# Nanobody binder to an Acidobacteriota glutaredoxin family protein

The target is a glutaredoxin family protein from an Acidobacteriota bacterium, possibly a single domain of a longer chain. Glutaredoxins are small enzymes that handle thiol-disulfide chemistry. The binder is a nanobody of 126 residues. Structures and outcomes on this page are all computed: each variant is judged on a predicted complex, and nothing has been measured.

Target sequence: MDKVKVYGADWCGDTKRTLKYLDNLGVAYDYINVEQDEQASEWVKQQNDGKERKPTVKVGEHVLSVPSDQELESALRAEGALKA

Starting design: QVQLVESGGGSVQAGGSLRLSCAASGNTFSILFMGWFRQAPGKEREGVAALNTITGTTYYADSVKGRFTVSLDNAKNTVYLQMNSLKPEDTALYYCAASRRGGYDLLDSPGLYNYWGQGTQVTVSA

Predicted complex (target, then binder):
């Protein structure tokens, strides 16, 4: 599994929670600020019934809308981003 | 493009303090982490402290915990390293670094950092 992408906003508490969780796990990821990237914002809306839900996290083929840490961990394990 | 300019280096007696600054300019909205690395002659570059610019979470090498504090002034796009209780072994060239990405071992993986300053010398005399 190559990359994890977090689409969010700097002010968003759920975005911050998700970034902190990934940082604590040591998982490599790209962070995309949807307020700085119109194409990313539109893509996020397309994934969420027209709503710009933050964060939206792409893990391989999985797209998660405002996931809990447990939901994110499950997706990371399914895509092989967490070893063992 | 991001440019990093360090300042605040110098010479100090053991037990003293110094405050390093790193001013970031350019497309700084893409920066996720900012950190400080140091390199003494004949040694590998080592991570000292890092900060996630979005979450505010800070990370420190064991050798500096309790003595050094990293902080961010978002209004000035400036990261500081407050160095207290300095020891001769802290003598090194200190580099500011910035990354667009999160990853493994933030202090042990200088290759994760996309941008680097030129360094500022810190010398701590006995």

Residues are numbered sequentially along each chain as shown, not by an antibody scheme.

In the starting model, all three CDRs meet the target. In CDR1, binder F29 lies against target Q36, L32 against target Y29 and Y31, and F33 against target D23. In CDR2, binder N52 hydrogen-bonds to target D23, I54 sits among target D10, L19 and Y31, and T55 rests on target K16 and L19. In CDR3, binder R101 forms a salt bridge with target D30, while G102 pairs backbone to backbone with target Y29. The site is therefore mixed: a greasy, partly aromatic patch with acidic residues around it and lysines along one side.

Each trial below changes two binder residues in the working design, which is the best design so far. A pair that improves the prediction is carried forward; any other pair is dropped.

## 1. F29Q/F33Y

Both substitutions are in CDR1 and replace a phenylalanine with something more polar. Binder F29 lies against target Q36, and binder F33 against target D23.

The F29Q/F33Y variant shows much improved predicted binding to the target, and both changes enter the working design. Y33 keeps the contact with target D23 and adds a hydrogen bond to it, whereas Q29 only grazes target Q36. The likely reason is that tyrosine keeps the aromatic ring and gives the acidic D23 a polar partner, though the pair was never split.

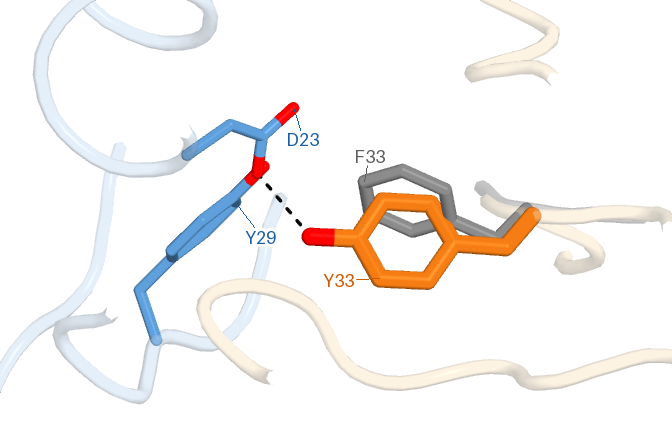
Close-up of F33Y, with the old side chain in gray, the new one in orange, and target residues D23 and Y29 in blue. These views use one predicted model apiece and draw its polar contacts as dashes; only those that persist from model to model count as bonds in the text.

## 2. I54Y/R101I

Binder I54, in CDR2, is buried against target D10, L19 and Y31. Binder R101, in CDR3, makes light contact with target Y29 and D30 in the current model.

Binding of this binder to the target, given I54Y/R101I, is predicted to drop sharply, so the working design is unchanged. The model no longer places either new residue reliably, so no new contacts can be read. One plausible cause is the loss of the arginine's positive charge near the acidic D30; the bulkier residue at 54 may also matter.

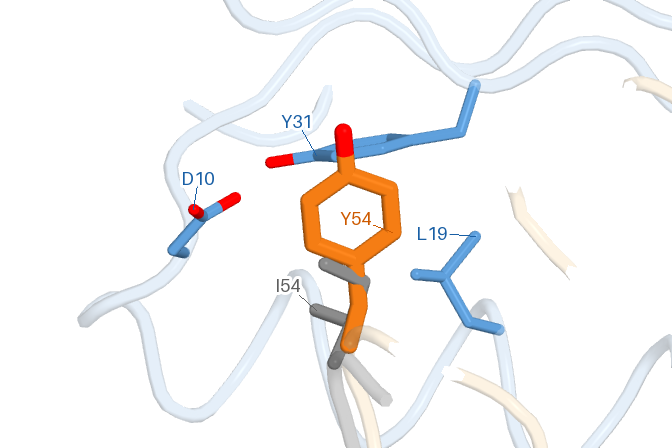
Close-up of I54Y, with target residues D10, L19 and Y31.

## 3. I54M/G103Y

Position 54 is tested again, this time with a flexible, still hydrophobic side chain. Its partner, binder G103 in CDR3, brushes target D23 and the G26–Y29 stretch.

Tried I54M/G103Y; binding to the target drops a long way, per model. The working design keeps I54 and G103. Neither new side chain has a dependable position. Methionine is as greasy as isoleucine, so hydrophobicity alone may not satisfy this spot, but the large tyrosine replacing a glycine could equally be responsible.

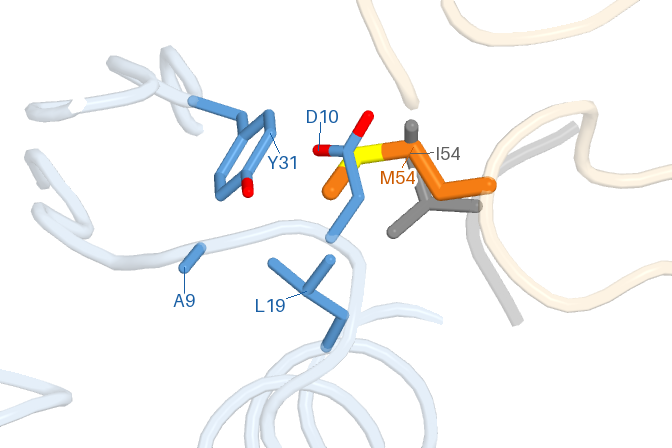
Close-up of I54M, the variant laid onto the earlier design's pose, with target residues A9, D10, L19 and Y31.

## 4. Y59W/Y104S

Binder Y59, at the far end of CDR2, lightly touches target D23. Binder Y104, in CDR3, lightly touches target A28. One substitution enlarges an aromatic ring and the other removes one.

The Y59W/Y104S variant shows improved predicted binding to the target, a clear gain, and both changes are carried forward. W59 now lies firmly against target D23, and S104 settles against target G26. A small serine probably suits the space beside a glycine better than a bulky ring does, but the two effects cannot be separated.

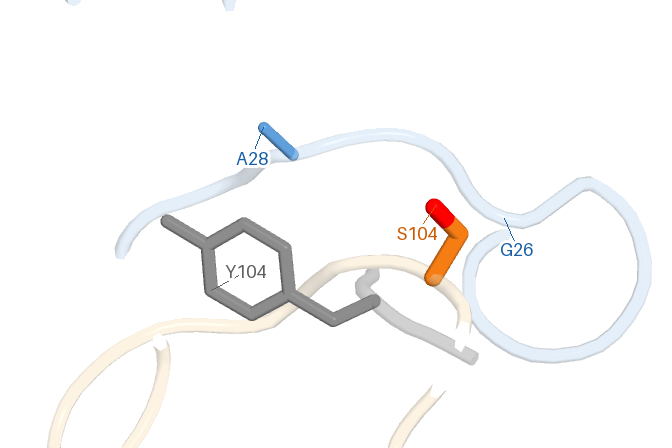
Close-up of Y104S, with target residues G26 and A28.

## 5. L32Y/T55H

Binder L32, in CDR1, rests on target Y29. Binder T55, in CDR2, covers target K16, L19 and K20.

Binding of this binder to the target, given L32Y/T55H, is expected to fall steeply, and the working design stays put. Y32 shifts its contact to target Y31. H55 gives up K16 but gains a hydrogen bond to target D23, and binder Y33 picks up one to target Y29. The extra hydrogen bonds do not rescue the prediction, and the contacts alone do not show why.

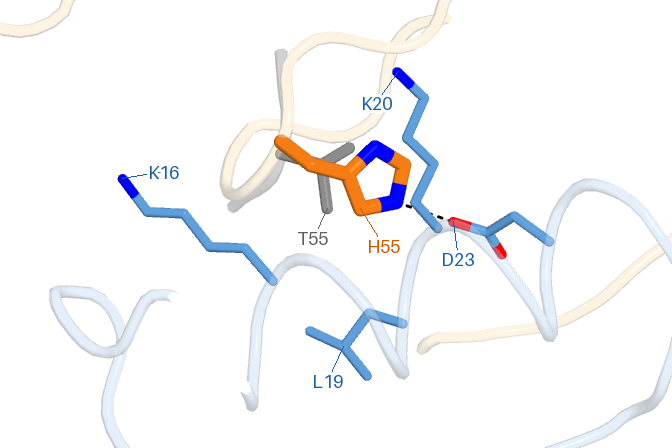
Close-up of T55H, with target residues K16, L19, K20 and D23.

## 6. L32W/Y33N

Two neighbours in CDR1 change together. Binder L32 rests on target Y29, while binder Y33 both lies against target D23 and hydrogen-bonds to it.

Tried L32W/Y33N; binding to the target falls heavily, per model, and L32 and Y33 remain. The region around both residues loses its reliable placement. Asparagine is polar but has no ring, so it probably cannot replace the broad contact that tyrosine makes with D23. The much larger residue at 32 may add to the problem.

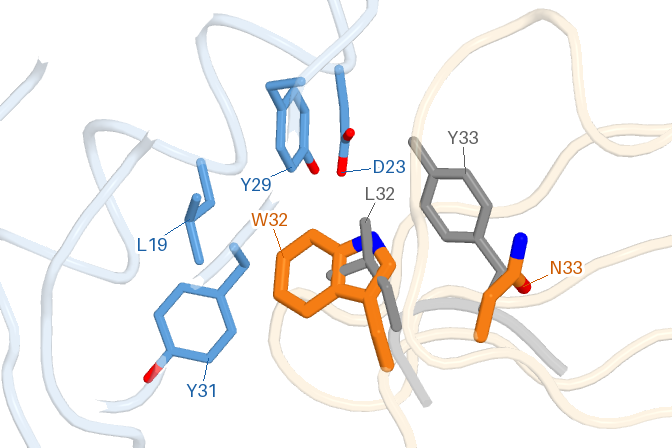
Close-up of L32W and Y33N, with target residues L19, D23, Y29 and Y31.

## 7. R101Y/S104H

Both substitutions are in CDR3. Binder R101 forms a salt bridge with target D30, and binder S104 sits against target G26.

The R101Y/S104H variant shows strongly reduced predicted binding to the target and is not kept. Y101 still lies against target D30, but without the salt bridge, and H104 only skims target G26. Binder Y33 gains a hydrogen bond to target Y29. An uncharged ring cannot offer D30 the opposite charge that arginine does, which is a likely part of the loss.

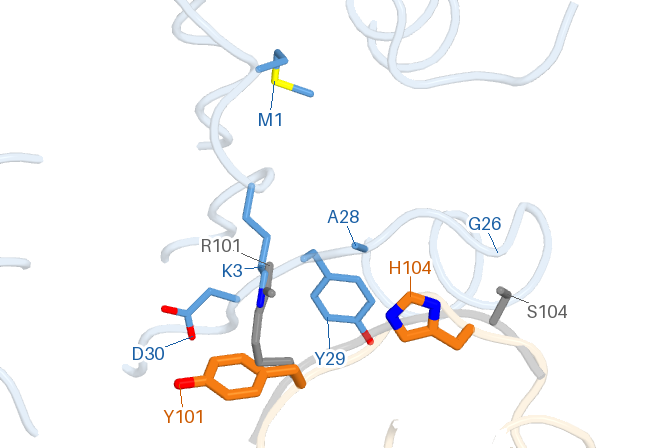
Close-up of R101Y and S104H, with target residues M1, K3, G26, A28, Y29 and D30.

## 8. W59K/G102F

Binder W59 lies against target D23. Binder G102 contributes no side chain; its backbone pairs with the backbone of target Y29.

Binding of this binder to the target, given W59K/G102F, is predicted to drop by a large margin, leaving the working design as it was. Neither K59 nor F102 has a trustworthy position in the model. A lysine might have been expected to attract the acidic D23, yet any such attraction does not save this pair. The bulk of phenylalanine in place of glycine may disturb the backbone pairing.

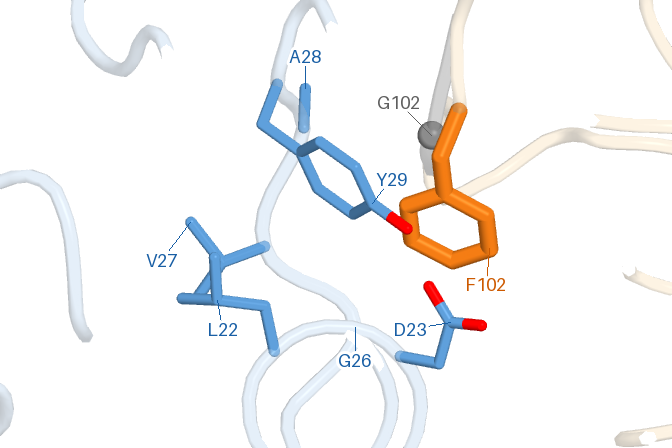
Close-up of G102F, with target residues L22, D23, G26, V27, A28 and Y29.

## 9. T55I/S104A

Each substitution removes a hydroxyl group. Binder T55 covers target K16, L19 and K20; binder S104 sits against target G26.

Tried T55I/S104A; binding to the target drops severely, per model, so T55 and S104 stay. The contact list hardly moves: I55 still covers the same three target residues, and A104 still meets target G26. Lost polarity is one possible explanation, but the listed contacts do not account for so large a fall.

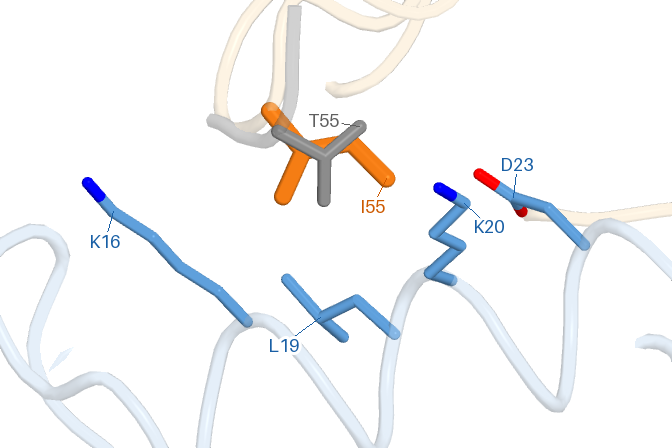
Close-up of T55I, with target residues K16, L19, K20 and D23.

## 10. L32Q/G103V

Binder L32 rests on target Y29, and binder G103 grazes target G26, V27 and A28. The first substitution brings polarity to a greasy position; the second adds a branched side chain to a glycine.

The L32Q/G103V variant shows far weaker predicted binding to the target and is set aside. Q32 hydrogen-bonds to target Y29, as does binder Y33, but V103 has no lasting target contact and S104 loses its hold on target G26. Valine's added bulk may push this part of CDR3 away from the target.

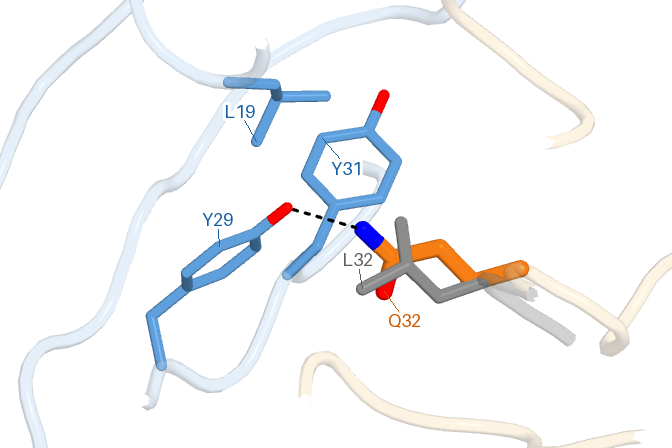
Close-up of L32Q, with target residues L19, Y29 and Y31.

## 11. Y33L/T57W

Binder Y33 lies against target D23 and hydrogen-bonds to it. Binder T57, in CDR2, just reaches target K20.

Binding of this binder to the target, given Y33L/T57W, is modelled to drop greatly, and neither change is adopted. W57 gains a good deal, resting on target K20 and N24 with a hydrogen bond to N24, and other new contacts form nearby. L33, however, has no steady target contact. Leucine has neither ring nor hydroxyl, and the new contacts at 57 apparently do not make up for losing the tyrosine.

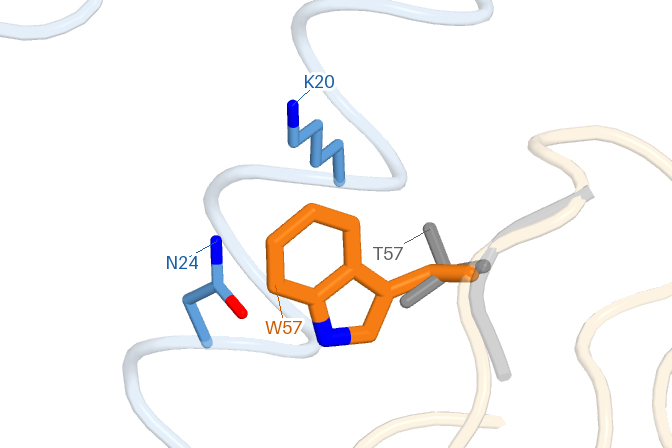
Close-up of T57W, with target residues K20 and N24.

## 12. I54N/G102V

Binder I54 sits among target D10, L19 and Y31, and binder G102 makes its backbone pairing with target Y29. Here a polar side chain replaces the isoleucine, and a branched one replaces the glycine.

Tried I54N/G102V; binding to the target declines drastically, per model. I54 and G102 are retained. The model gives no dependable position for either new residue. Polar asparagine is probably a poor match for the greasy surface of L19 and Y31, though the change at 102 may contribute as well.

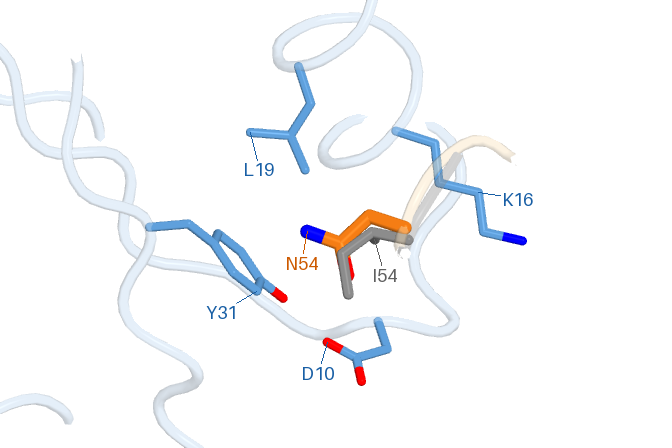
Close-up of I54N, the variant laid onto the earlier design's pose, with target residues D10, K16, L19 and Y31.

## 13. Y33F/G103P

Y33F restores the starting residue at that position, removing the hydroxyl but keeping the ring. Binder Y33 contacts and hydrogen-bonds to target D23; binder G103 grazes target G26, V27 and A28.

The Y33F/G103P variant shows markedly reduced predicted binding to the target, and the working design is untouched. F33 only skims target D23 and Y29, and P103 only skims target A28. The lost hydroxyl fits the loss of the hydrogen bond to D23, but rigid proline in place of flexible glycine may be just as costly.

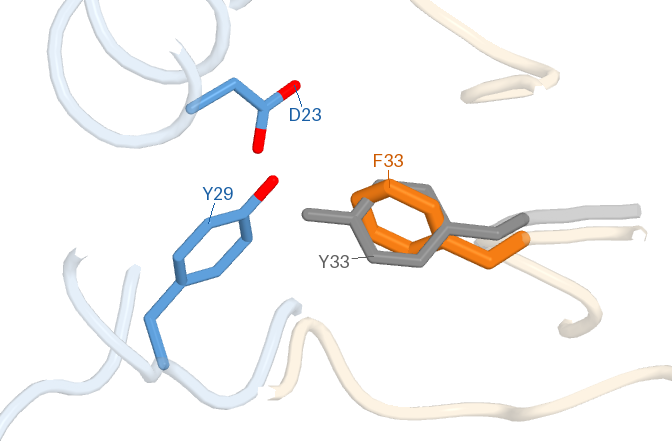
Close-up of Y33F, with target residues D23 and Y29.

## 14. S99A/D108T

Both positions are in CDR3, and neither binder S99 nor binder D108 has a steady contact with the target.

Binding of this binder to the target, given S99A/D108T, is predicted to rise, a clear gain, and both substitutions join the working design. A99 and T108 do not touch the target either, so the contacts offer no explanation. An indirect effect on the CDR3 loop is possible, but nothing here demonstrates it.

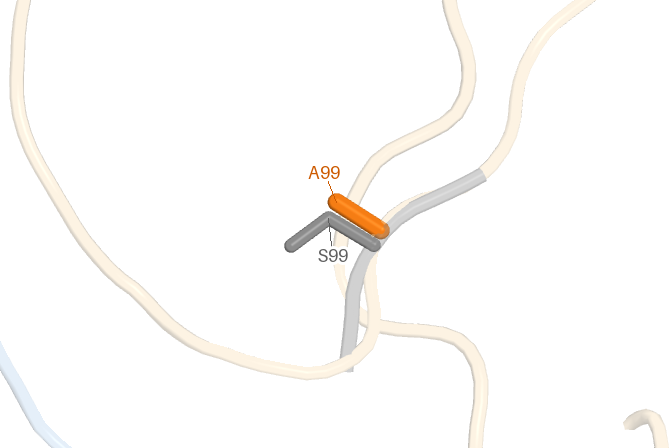
Close-up of S99A, where no target residue is close enough to be drawn.

## 15. I54Y/W59Y

Tyrosine returns at position 54, where binder I54 contacts target D10, L19 and Y31. W59Y restores the starting residue at 59, where the tryptophan lies against target D23.

Tried I54Y/W59Y; binding to the target falls far, per model, so I54 and W59 stay in place. Neither tyrosine is placed reliably. I54Y has now appeared in two heavily losing pairs with different partners, which hints that a large ring fits badly there, without proving it.

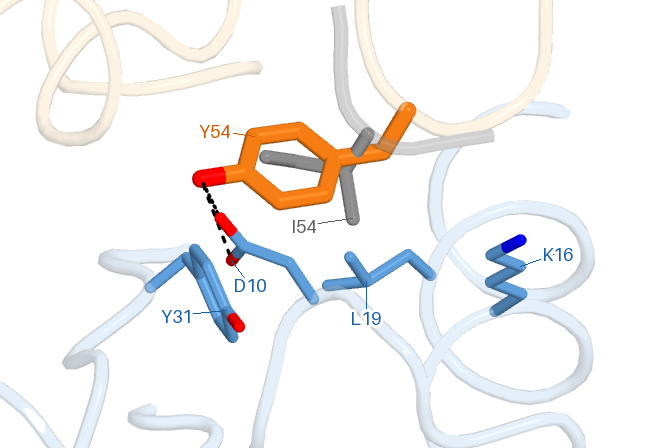
Close-up of I54Y, with target residues D10, K16, L19 and Y31.

## 16. I54W/T55D

Two neighbours in CDR2 change. Binder I54 sits among target D10, L19 and Y31, and binder T55 covers target K16, L19 and K20.

The I54W/T55D variant shows severely reduced predicted binding to the target and goes no further. No reliable position emerges for W54 or D55. An aspartate could in principle attract the two lysines, but that does not rescue the pair. Tryptophan is much larger than isoleucine and may simply not fit.

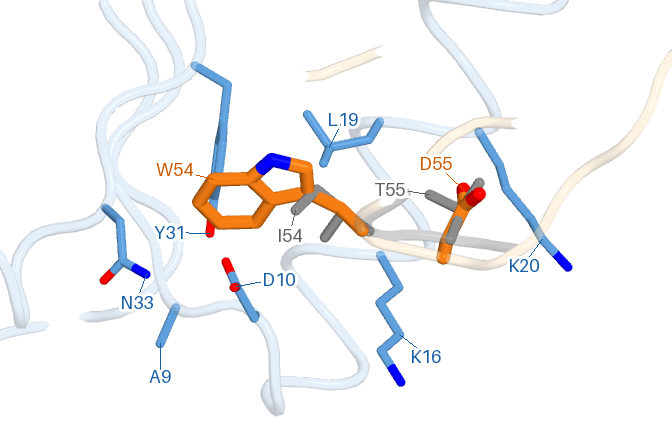
Close-up of I54W and T55D, the variant laid onto the earlier design's pose, with target residues A9, D10, K16, L19, K20, Y31 and N33.

## 17. L32V/N52R

Binder L32 rests on target Y29. Binder N52, at the start of CDR2, hydrogen-bonds to target D23.

Binding of this binder to the target, given L32V/N52R, is expected to drop profoundly, and the working design holds. Both new residues lack a dependable position. Arginine has the charge to pair with D23, so its greater size is a likelier problem than its polarity. Valine is also a little smaller than leucine and may fill the space less well.

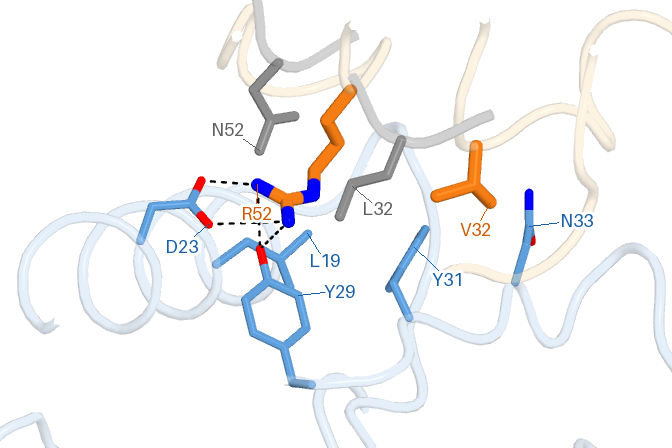
Close-up of N52R and L32V, with target residues L19, D23, Y29, Y31 and N33.

## 18. G103S/S104Y

Two CDR3 neighbours change, and S104Y restores the starting residue. Binder G103 grazes target G26, V27 and A28; binder S104 sits against target G26.

Tried G103S/S104Y; binding to the target drops substantially, per model, and both substitutions are discarded. S103 still skims target G26 and A28, Y104 still rests on target G26, and binder Y33 gains a hydrogen bond to target Y29. With contacts so well preserved, the size of the loss is not explained by them.

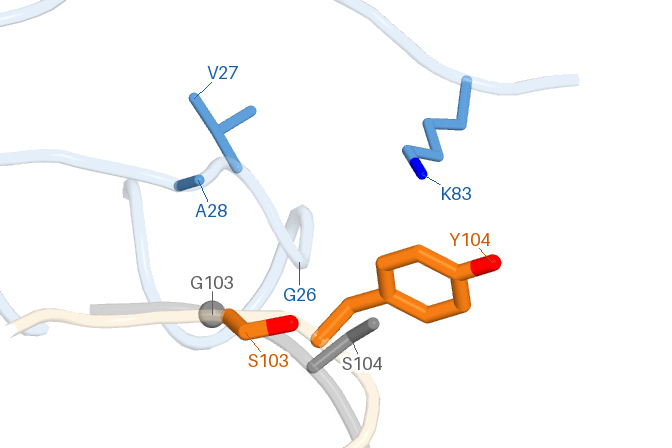
Close-up of S104Y and G103S, with target residues G26, V27, A28 and K83.

## The best design

The best design is the working design as it stood after trial 14. It differs from the start by F29Q, F33Y, Y59W, S99A, Y104S and D108T, and its predicted binding is much better than the start's.

Final design: QVQLVESGGGSVQAGGSLRLSCAASGNTQSILYMGWFRQAPGKEREGVAALNTITGTTWYADSVKGRFTVSLDNAKNTVYLQMNSLKPEDTALYYCAAARRGGSDLLTSPGLYNYWGQGTQVTVSA

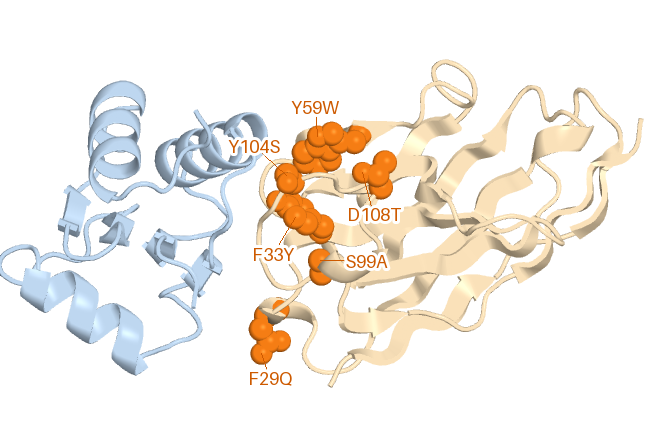
The whole final complex, with the target in pale blue, the binder in pale orange, and the side chains that differ from the start as orange spheres.

## What this target wants from a binder

Target D23 is the centre of the predicted interface. The models favor an aromatic side chain with a hydroxyl at binder position 33, a compact hydrogen-bonding asparagine at 52, and a broad tryptophan at 59. Asparagine, leucine and phenylalanine at 33 all appear in losing pairs, as do lysine and tyrosine at 59.

The greasy patch of target L19, Y29 and Y31 favors aliphatic side chains of moderate size: isoleucine at 54 and leucine at 32. Every replacement tried at either position, whether larger, polar or merely a different aliphatic shape, came with a large predicted loss. Beside it, threonine at 55 suits the surface formed by K16, L19 and K20 better than histidine, isoleucine or aspartate in the pairs tried.

In CDR3, the predictions favor keeping the positive charge of R101 for the acidic D30, which in the final model also reaches target D2. They also favor glycine at 102, whose backbone pairs with target Y29, glycine at 103, and a small serine at 104 next to target G26.

What to avoid, then, is bulk at 54, 102 and 103, loss of charge at 101, and trading established contacts for new ones elsewhere. Every trial changed two residues, so each of these lessons is a tendency rather than a proven single effect. The gain from S99A/D108T, away from the target, is a reminder that contacts do not explain everything.